Nanobody variants against a UBC core domain-containing protein

The target is a UBC core domain-containing protein from Eubacteriales.

Target sequence: MARKFLKPRALTLTQQEMNLKKTYGELIKSCLISKGELKCIMHLQPSLESQIYTIKITYKYTDKFPKVWLLFPNLEKVKGKYPHHKYEFDSMGHPRLCVYFPGYREWNPTMDIALSFVPWIITWLNTYEYWIITGKWSYDESPRAISRKDL

Starting nanobody, numbered sequentially along the chain: AVQLQASGGGFVQPGGSLRLSCAASGFIFSIFAMGWFRQAPGKEREFVSAILLPTGKTYYADSVKGRFTISRDNSKNTVYLQMNSLRAEDTATYYCAAQTGADPTLPGSYDYWGQGTQVTVSS

Predicted starting complex, target first:
């Protein structure tokens, strides 16, 4: 007996590529699928006063979530420390950014990278710039910080 | 927290124009898109227009295409809705909204809402 209720399906790598190009246009410098992996290089300027960041998004169909690497500029340190919200550096010295937030910013393959993951990268970069100035990692997007306000 | 301040509503004759403004303040670093929704008495809230702040990419409901134009001024954290060729059917309370990353045409994807501004198109 055929199942009557369809669950949302994972987007294909081709759909993710198309959505990235459609949404970001000329900000995308390279966006290719090769050997089952999407690689997308973008220039992002998070706010008018920001420098331009070059980031690389990678995603394999077998992965549970995409990854993002900061290609340029190098991360700055505040009081001798890198920001807490990063993972390892790759062999070329590019840090992997931690743009996920448990209970709030959790990605799954049914989600559109262009309309979820990229906005989270932009928020990370804005928060990083605020942290450079203030030393505080202010993240108003936690479930408590952005819990619905009385209407 | 993000606050949205909408303004620019009023009374106009059919064929007239209005320009709505929505200024965002507070912790605006997380805002990815801003949009306009409207609700007429006895009707459900409906999508009107949205803009992605990083790219300026725009979205329009079919009922307003060619008549309404959404724009942004990122230096003021403000979006505008220029409404031309207004019709009686455009009469509604117009709400500005902001979201942190989702489909910008869906009202359920918006986390922050303004108080609304009344637009009345009447002969």
């Amino acid at each position: 007996m055929a199942r009557k209720f369809l669950k949302p399906r994972a987007l294909t790598l081709t759909q993710q590529e198309m959505n990235l190009k459609k949404t970001y246009g000329e900000l995308i410098k390279s966006c290719l699928i090769s050997k089952g992996e999407l690689k997308c290089i973008m220039h992002l300027q998070p706010s008018l006063e920001s420098q331009i960041y070059t980031i690389k998004i990678t995603y394999k169909y077998t992965d549970k979530f995409p990854k993002v690497w900061l290609l340029f500029p190098n991360l700055e340190k505040v009081k001798g420390k890198y920001p807490h919200h990063k993972y390892e550096f790759d062999s070329m010295g590019h840090p992997r950014l931690c743009v996920y937030f448990p209970g709030y910013r959790e990605w799954n393959p049914t989600m559109d990278i262009a309309l979820s993951f990229v906005p989270w990268i932009i928020t990370w970069l804005n928060t990083y710039e605020y942290w450079i100035i203030t030393g505080k990692w202010s993240y108003d997007e936690s479930p408590r910080a952005i819990s619905r306000k009385d209407l | 927290a993000v606050q949205l301040q909408a303004s620019g509503g009023g009374f106009v004759q059919p064929g007239g124009s209005l320009r709505l403004s929505c200024a965002a303040s507070g912790f605006i670093f997380s805002i990815f898109a801003m949009g306009w929704f409207r609700q007429a008495p006895g009707k459900e809230r409906e999508f009107v227009s949205a803009i992605l702040l990083p790219t300026g990419k725009t979205y329009y409901a079919d009922s307003v295409k060619g008549r309404f134009t959404i724009s942004r001024d990122n230096s003021k954290n403000t979006v505008y809705l220029q409404m031309n060729s207004l019709r009686a059917e455009d009469t509604a309370t117009y709400y500005c909204a902001a979201q942190t990353g989702a489909d910008p045409t869906l009202p359920g994807s918006y986390d922050y809402w303004g108080q609304g501004t009344q637009v009345t198109v009447s002969s």

All structures and binding outcomes here are computed predictions, not laboratory measurements.

The first design changes binder Phe32 to Met in CDR1, where the ring rests against target Pro119. The prediction flags it as probably a looser binder than the incumbent, the starting nanobody. The variant has no reliable placement on the target. A flexible chain may be a poor substitute for a flat ring against proline.

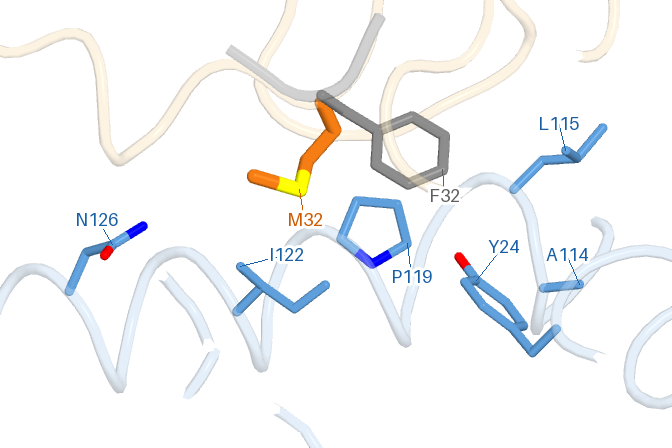
Binder Phe32 (gray) to Met (orange), with target residues including Tyr24, Pro119 and Ile122 in blue. The close-ups each come from a single predicted structure, whose polar contacts are dashed; a bond that most other predictions lack is treated as absent in the text.

In CDR2, binder Thr55 to Val alters a residue lying against target Tyr24. Carrying this edit, the nanobody is predicted to bind more strongly and becomes the incumbent. Valine keeps the contact, and binder Tyr112 now meets target Pro143. Trading a hydroxyl for a methyl probably suits the tyrosine ring while preserving shape.

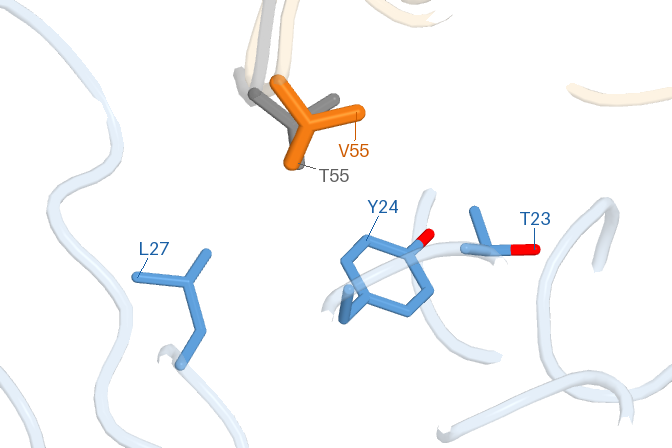
Thr55 to Val, with target Thr23, Tyr24 and Leu27.

Binder Asp111 to Ser shortens a CDR3 residue that contacts target Pro143. Following the edit, the modelled complex is far less stable than the incumbent's. Its geometry is uncertain, but aspartate's charge or reach may help position the loop.

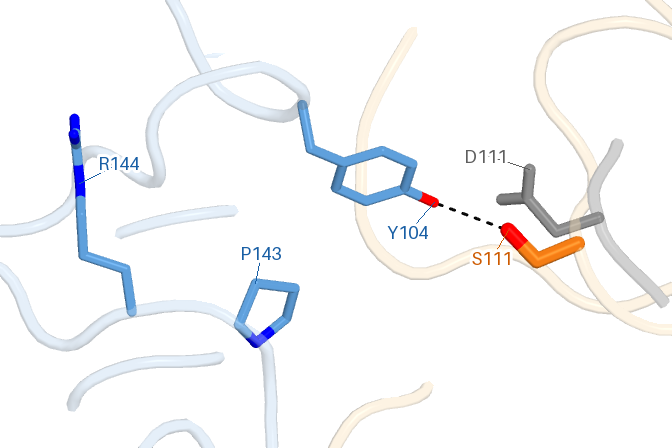
Asp111 to Ser, with target Tyr104, Pro143 and Arg144.

Binder Pro104 to Ile replaces a CDR3 residue that grazes target Leu115. Predicted binding is flagged as much looser than the incumbent's. No dependable pose emerges. With so light an original contact, proline's main contribution may be to restrain the loop.

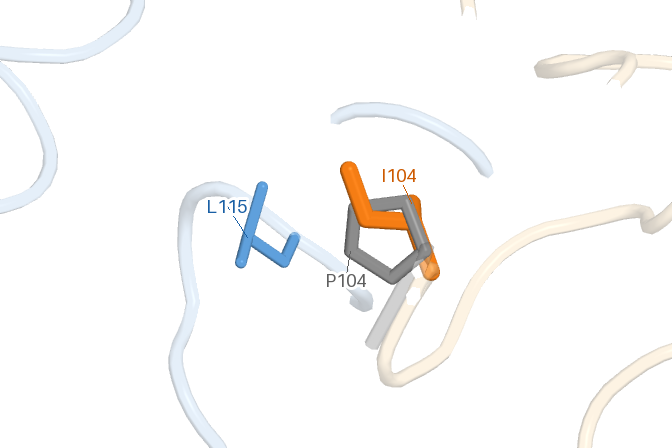
Pro104 to Ile, with target Leu115.

Binder Gly101 to Leu adds a side chain where CDR3 skims target Leu115, Ser116, Pro119 and Trp120. With leucine, the nanobody is expected to bind far more weakly than the incumbent. Its contacts cannot be assigned. There may be no room for leucine, or the loop may need a backbone conformation that favors glycine.

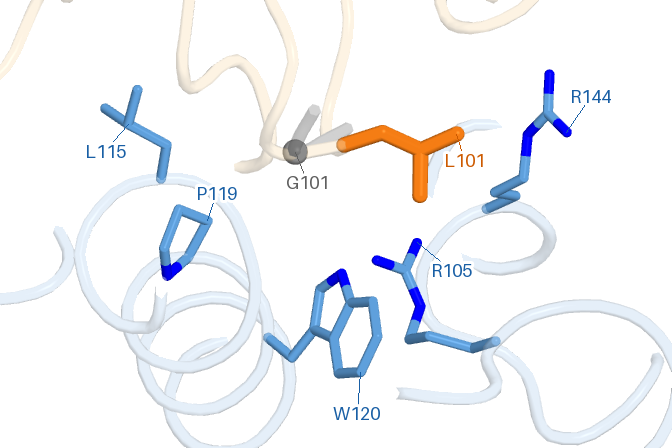
Gly101 to Leu, with target Leu115, Pro119 and Trp120.

Binder Phe32 to Leu exchanges the ring on target Pro119 for a branched chain. After this edit, the predicted complex is much less stable than the incumbent's. The binder finds no convincing position, suggesting that hydrophobicity alone is insufficient here.

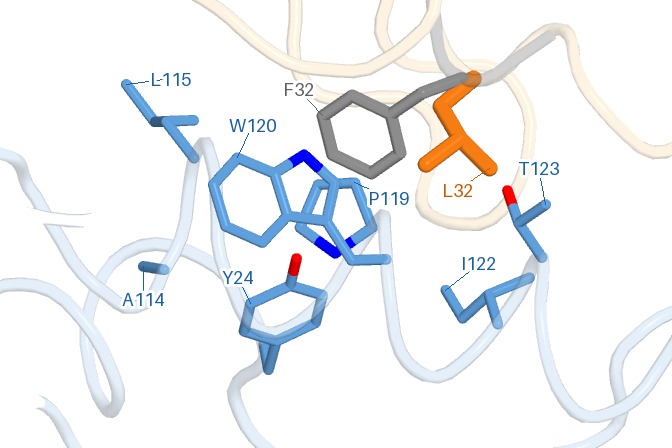
Phe32 to Leu, laid onto the earlier design's pose, with target Leu115, Pro119 and Ile122.

Binder Asp111 to Thr puts a neutral, branched residue at the contact with target Pro143. The prediction flags far looser binding than the incumbent's. The pose is unresolved, though the matching result with serine suggests that a hydroxyl cannot replace the carboxylate.

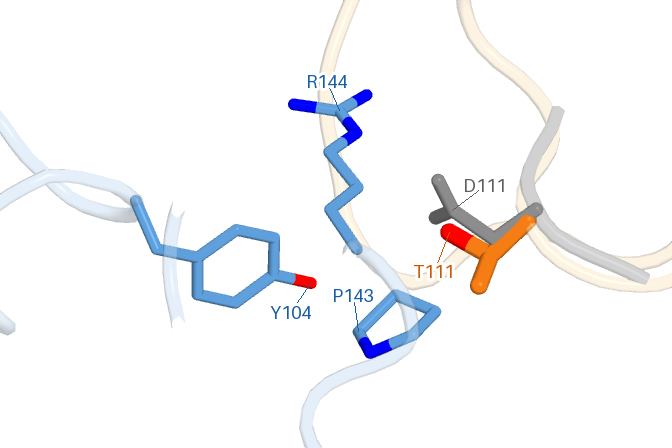
Asp111 to Thr, laid onto the earlier design's pose, with target Tyr104, Pro143 and Arg144.

Binder Val55 to Ile adds a carbon to the side chain touching target Tyr24. Carrying isoleucine, the design is predicted to be a much weaker binder than the incumbent. It cannot be placed reliably. The site seems to prefer a nonpolar group but may have room only for one of valine's size.

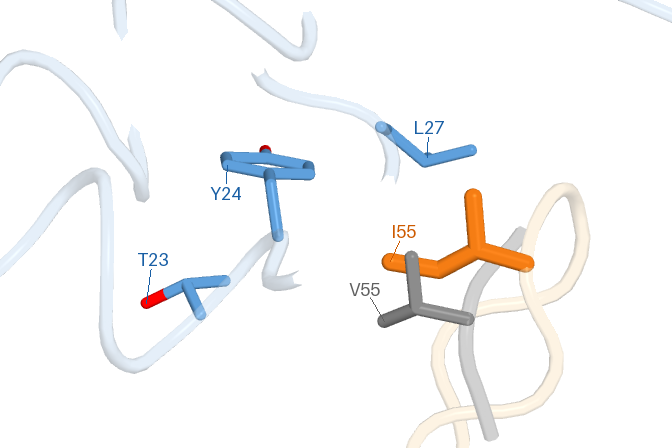
Val55 to Ile, with target Thr23, Tyr24 and Leu27.

Binder Ser109 to Ala removes a hydroxyl from a CDR3 residue with no persistent target contact. Following the edit, the modelled complex is about equally stable, so the incumbent stays. Alanine also makes no lasting contact, which probably explains the tolerance. Binder Phe29 picks up target Thr127 without evident benefit.

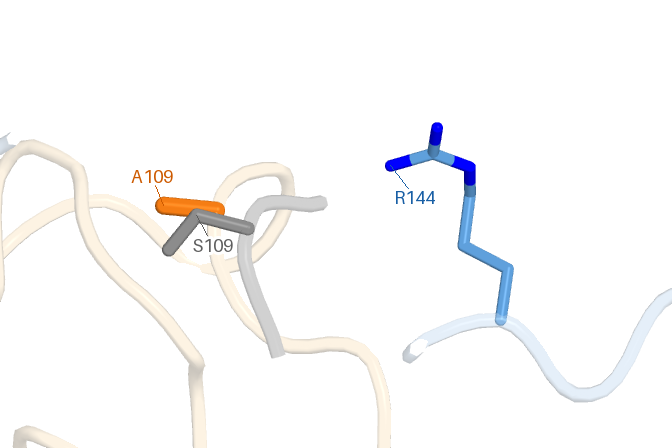
Ser109 to Ala, with target Arg144.

Binder Tyr59 to Phe takes the hydroxyl off a CDR2 ring that brushes target Leu115. This design is flagged as probably looser than the incumbent in predicted binding. Its placement is uncertain. The hydroxyl appears useful, although the contacts do not show why.

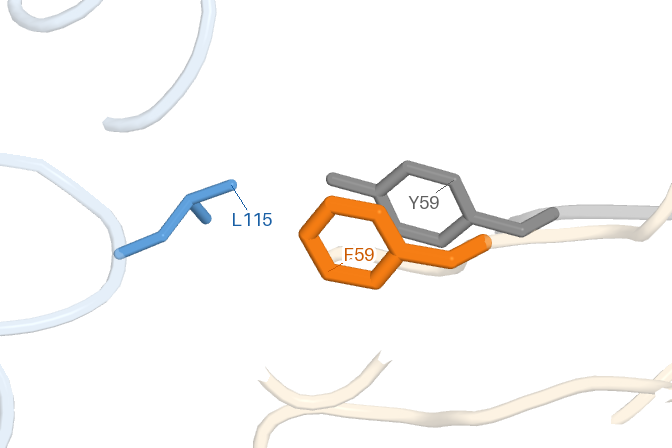
Tyr59 to Phe, with target Leu115.

Binder Phe32 to Val puts a short side chain in place of the ring against target Pro119. With valine, computed binding is far weaker than the incumbent's. There is no trustworthy pose, but valine probably cannot cover the surface that phenylalanine does.

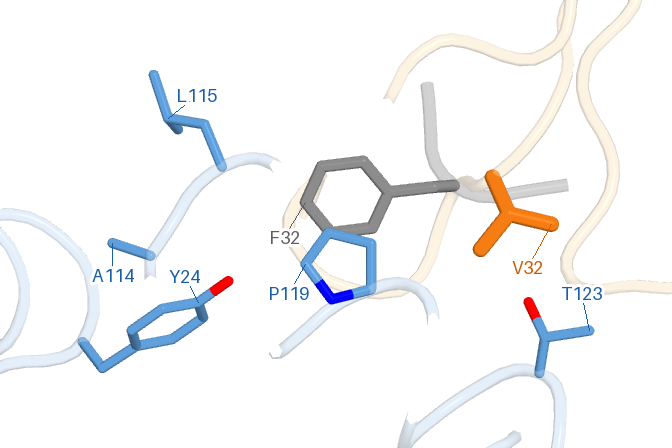
Phe32 to Val, with target Tyr24, Leu115 and Pro119.

Binder Tyr59 to Ile makes the residue lightly touching target Leu115 aliphatic. Following the edit, the complex is predicted to be far less stable than the incumbent's. The new contacts are unknown. A larger loss than with phenylalanine suggests that the ring matters as well as the hydroxyl.

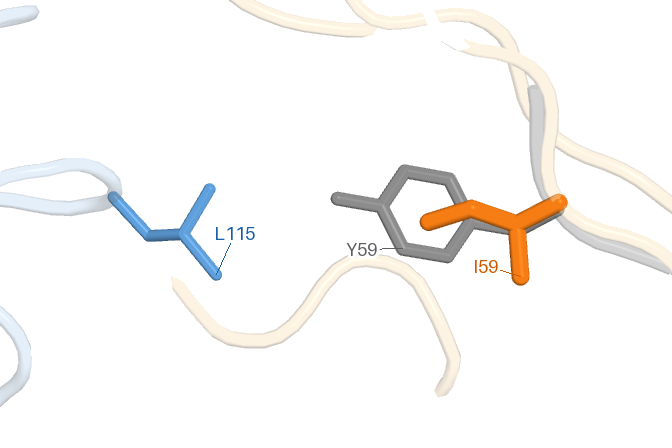
Tyr59 to Ile, laid onto the earlier design's pose, with target Leu115.

Binder Tyr59 to Lys brings a positive charge to the same glancing contact with target Leu115. Modelled binding is flagged as much looser than the incumbent's. No clear arrangement emerges. Losing the ring may again be the cost, and leucine offers a charge no partner.

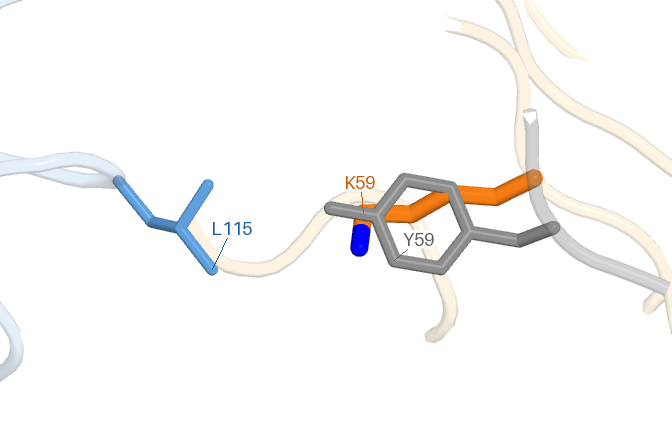
Tyr59 to Lys, with target Leu115.

Binder Phe32 to Pro replaces the aromatic group on target Pro119 with a ring tied into the backbone. Carrying proline, the nanobody is expected to bind far more weakly than the incumbent. Its position is unsettled. Beyond removing the aromatic surface, proline may distort CDR1.

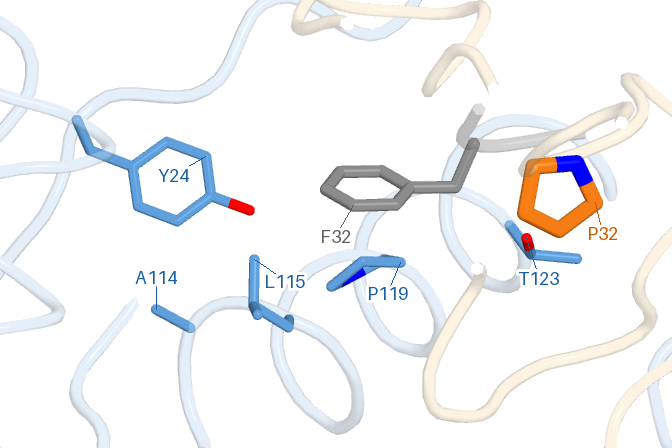
Phe32 to Pro, with target Tyr24, Leu115 and Pro119.

Binder Phe27 to Lys changes a CDR1 residue that leans on target Ser138. After the edit, the modelled complex is less stable than the incumbent's. Lysine lies against target Asp140 instead, and binder Phe29 loses its contact with target Tyr130. Proximity to an opposite charge apparently does not repay the lost aromatic packing.

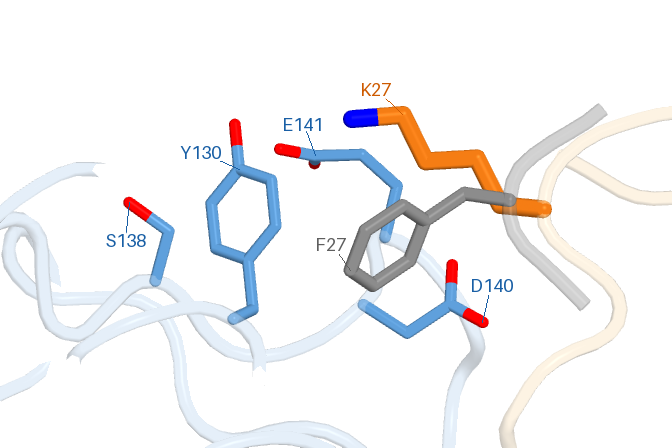
Phe27 to Lys, with target Tyr130, Ser138 and Asp140.

Binder Pro54 to Ile alters the CDR2 residue that sits against target Ile122. The prediction flags this design as probably tighter, and it becomes the incumbent, retaining Val55. Isoleucine keeps the same partner. Its larger hydrophobic surface may fit better, or removing proline may let the loop settle.

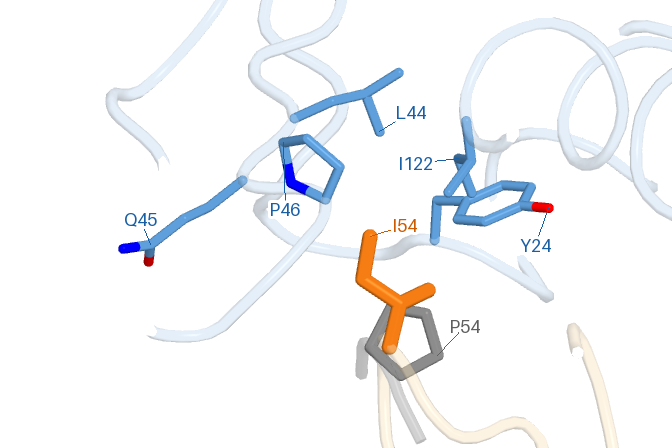
Pro54 to Ile, with target Tyr24, Gln45 and Ile122.

Binder Ala102 to Gly removes a methyl where the CDR3 backbone hydrogen-bonds to the backbone of target Leu115. Carrying glycine, the nanobody is predicted to bind more strongly and replaces the incumbent. The hydrogen bond persists, so the contacts alone do not explain the gain. Glycine may let it form with less strain.

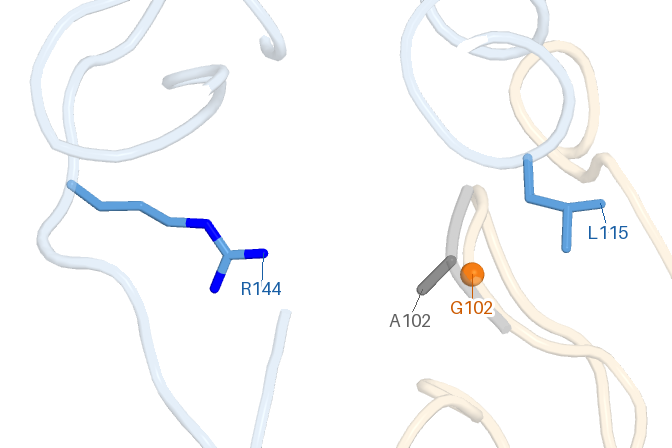
Ala102 to Gly, with target Leu115 and Arg144.

The best design overall combines Pro54 to Ile, Thr55 to Val and Ala102 to Gly. Its predicted binding is far better than the starting nanobody's, and its interface is modelled with confidence.

Final sequence: AVQLQASGGGFVQPGGSLRLSCAASGFIFSIFAMGWFRQAPGKEREFVSAILLIVGKTYYADSVKGRFTISRDNSKNTVYLQMNSLRAEDTATYYCAAQTGGDPTLPGSYDYWGQGTQVTVSS

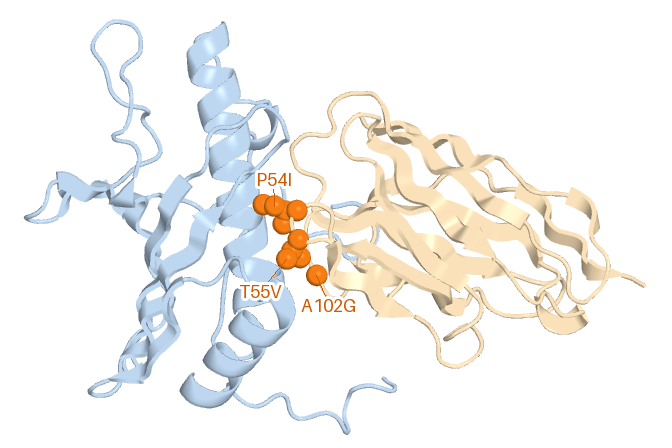
The final complex, with the target pale blue, the binder pale orange and side chains that differ from the start as orange spheres.

The predictions favor a largely hydrophobic face against the target's helices, with aromatic residues in CDR1. In the final complex, binder Phe32 sits among target Tyr24, Leu115, Pro119 and Ile122, and binder Phe27 meets target Ser138. Binder Phe29 contacts target Asn126 and Thr127, with a backbone hydrogen bond to the former. Binder Ser30, Lys57 and framework Asn74 touch target Thr123, Thr23 and Leu48 respectively, though their side-chain preferences, like that of Phe29, are untested.

In CDR2, the predictions favor closely sized aliphatic residues: binder Ile54 against target Gln45 and Ile122, and binder Val55 against target Tyr24 and Leu27. In CDR3, they favor Gly101, Gly102 and Pro104 around target Leu115, with Gly102 supplying the backbone hydrogen bond. Binder Tyr59 and Asp111 are worth keeping despite their modest contacts, while position 109 tolerates alanine.

The edits to avoid in the binder, by these predictions, are nonaromatic residues at 32, lysine at 27, extra bulk at 55 or 101, isoleucine at 104, small neutral residues at 111, and loss of either the ring or the hydroxyl at 59.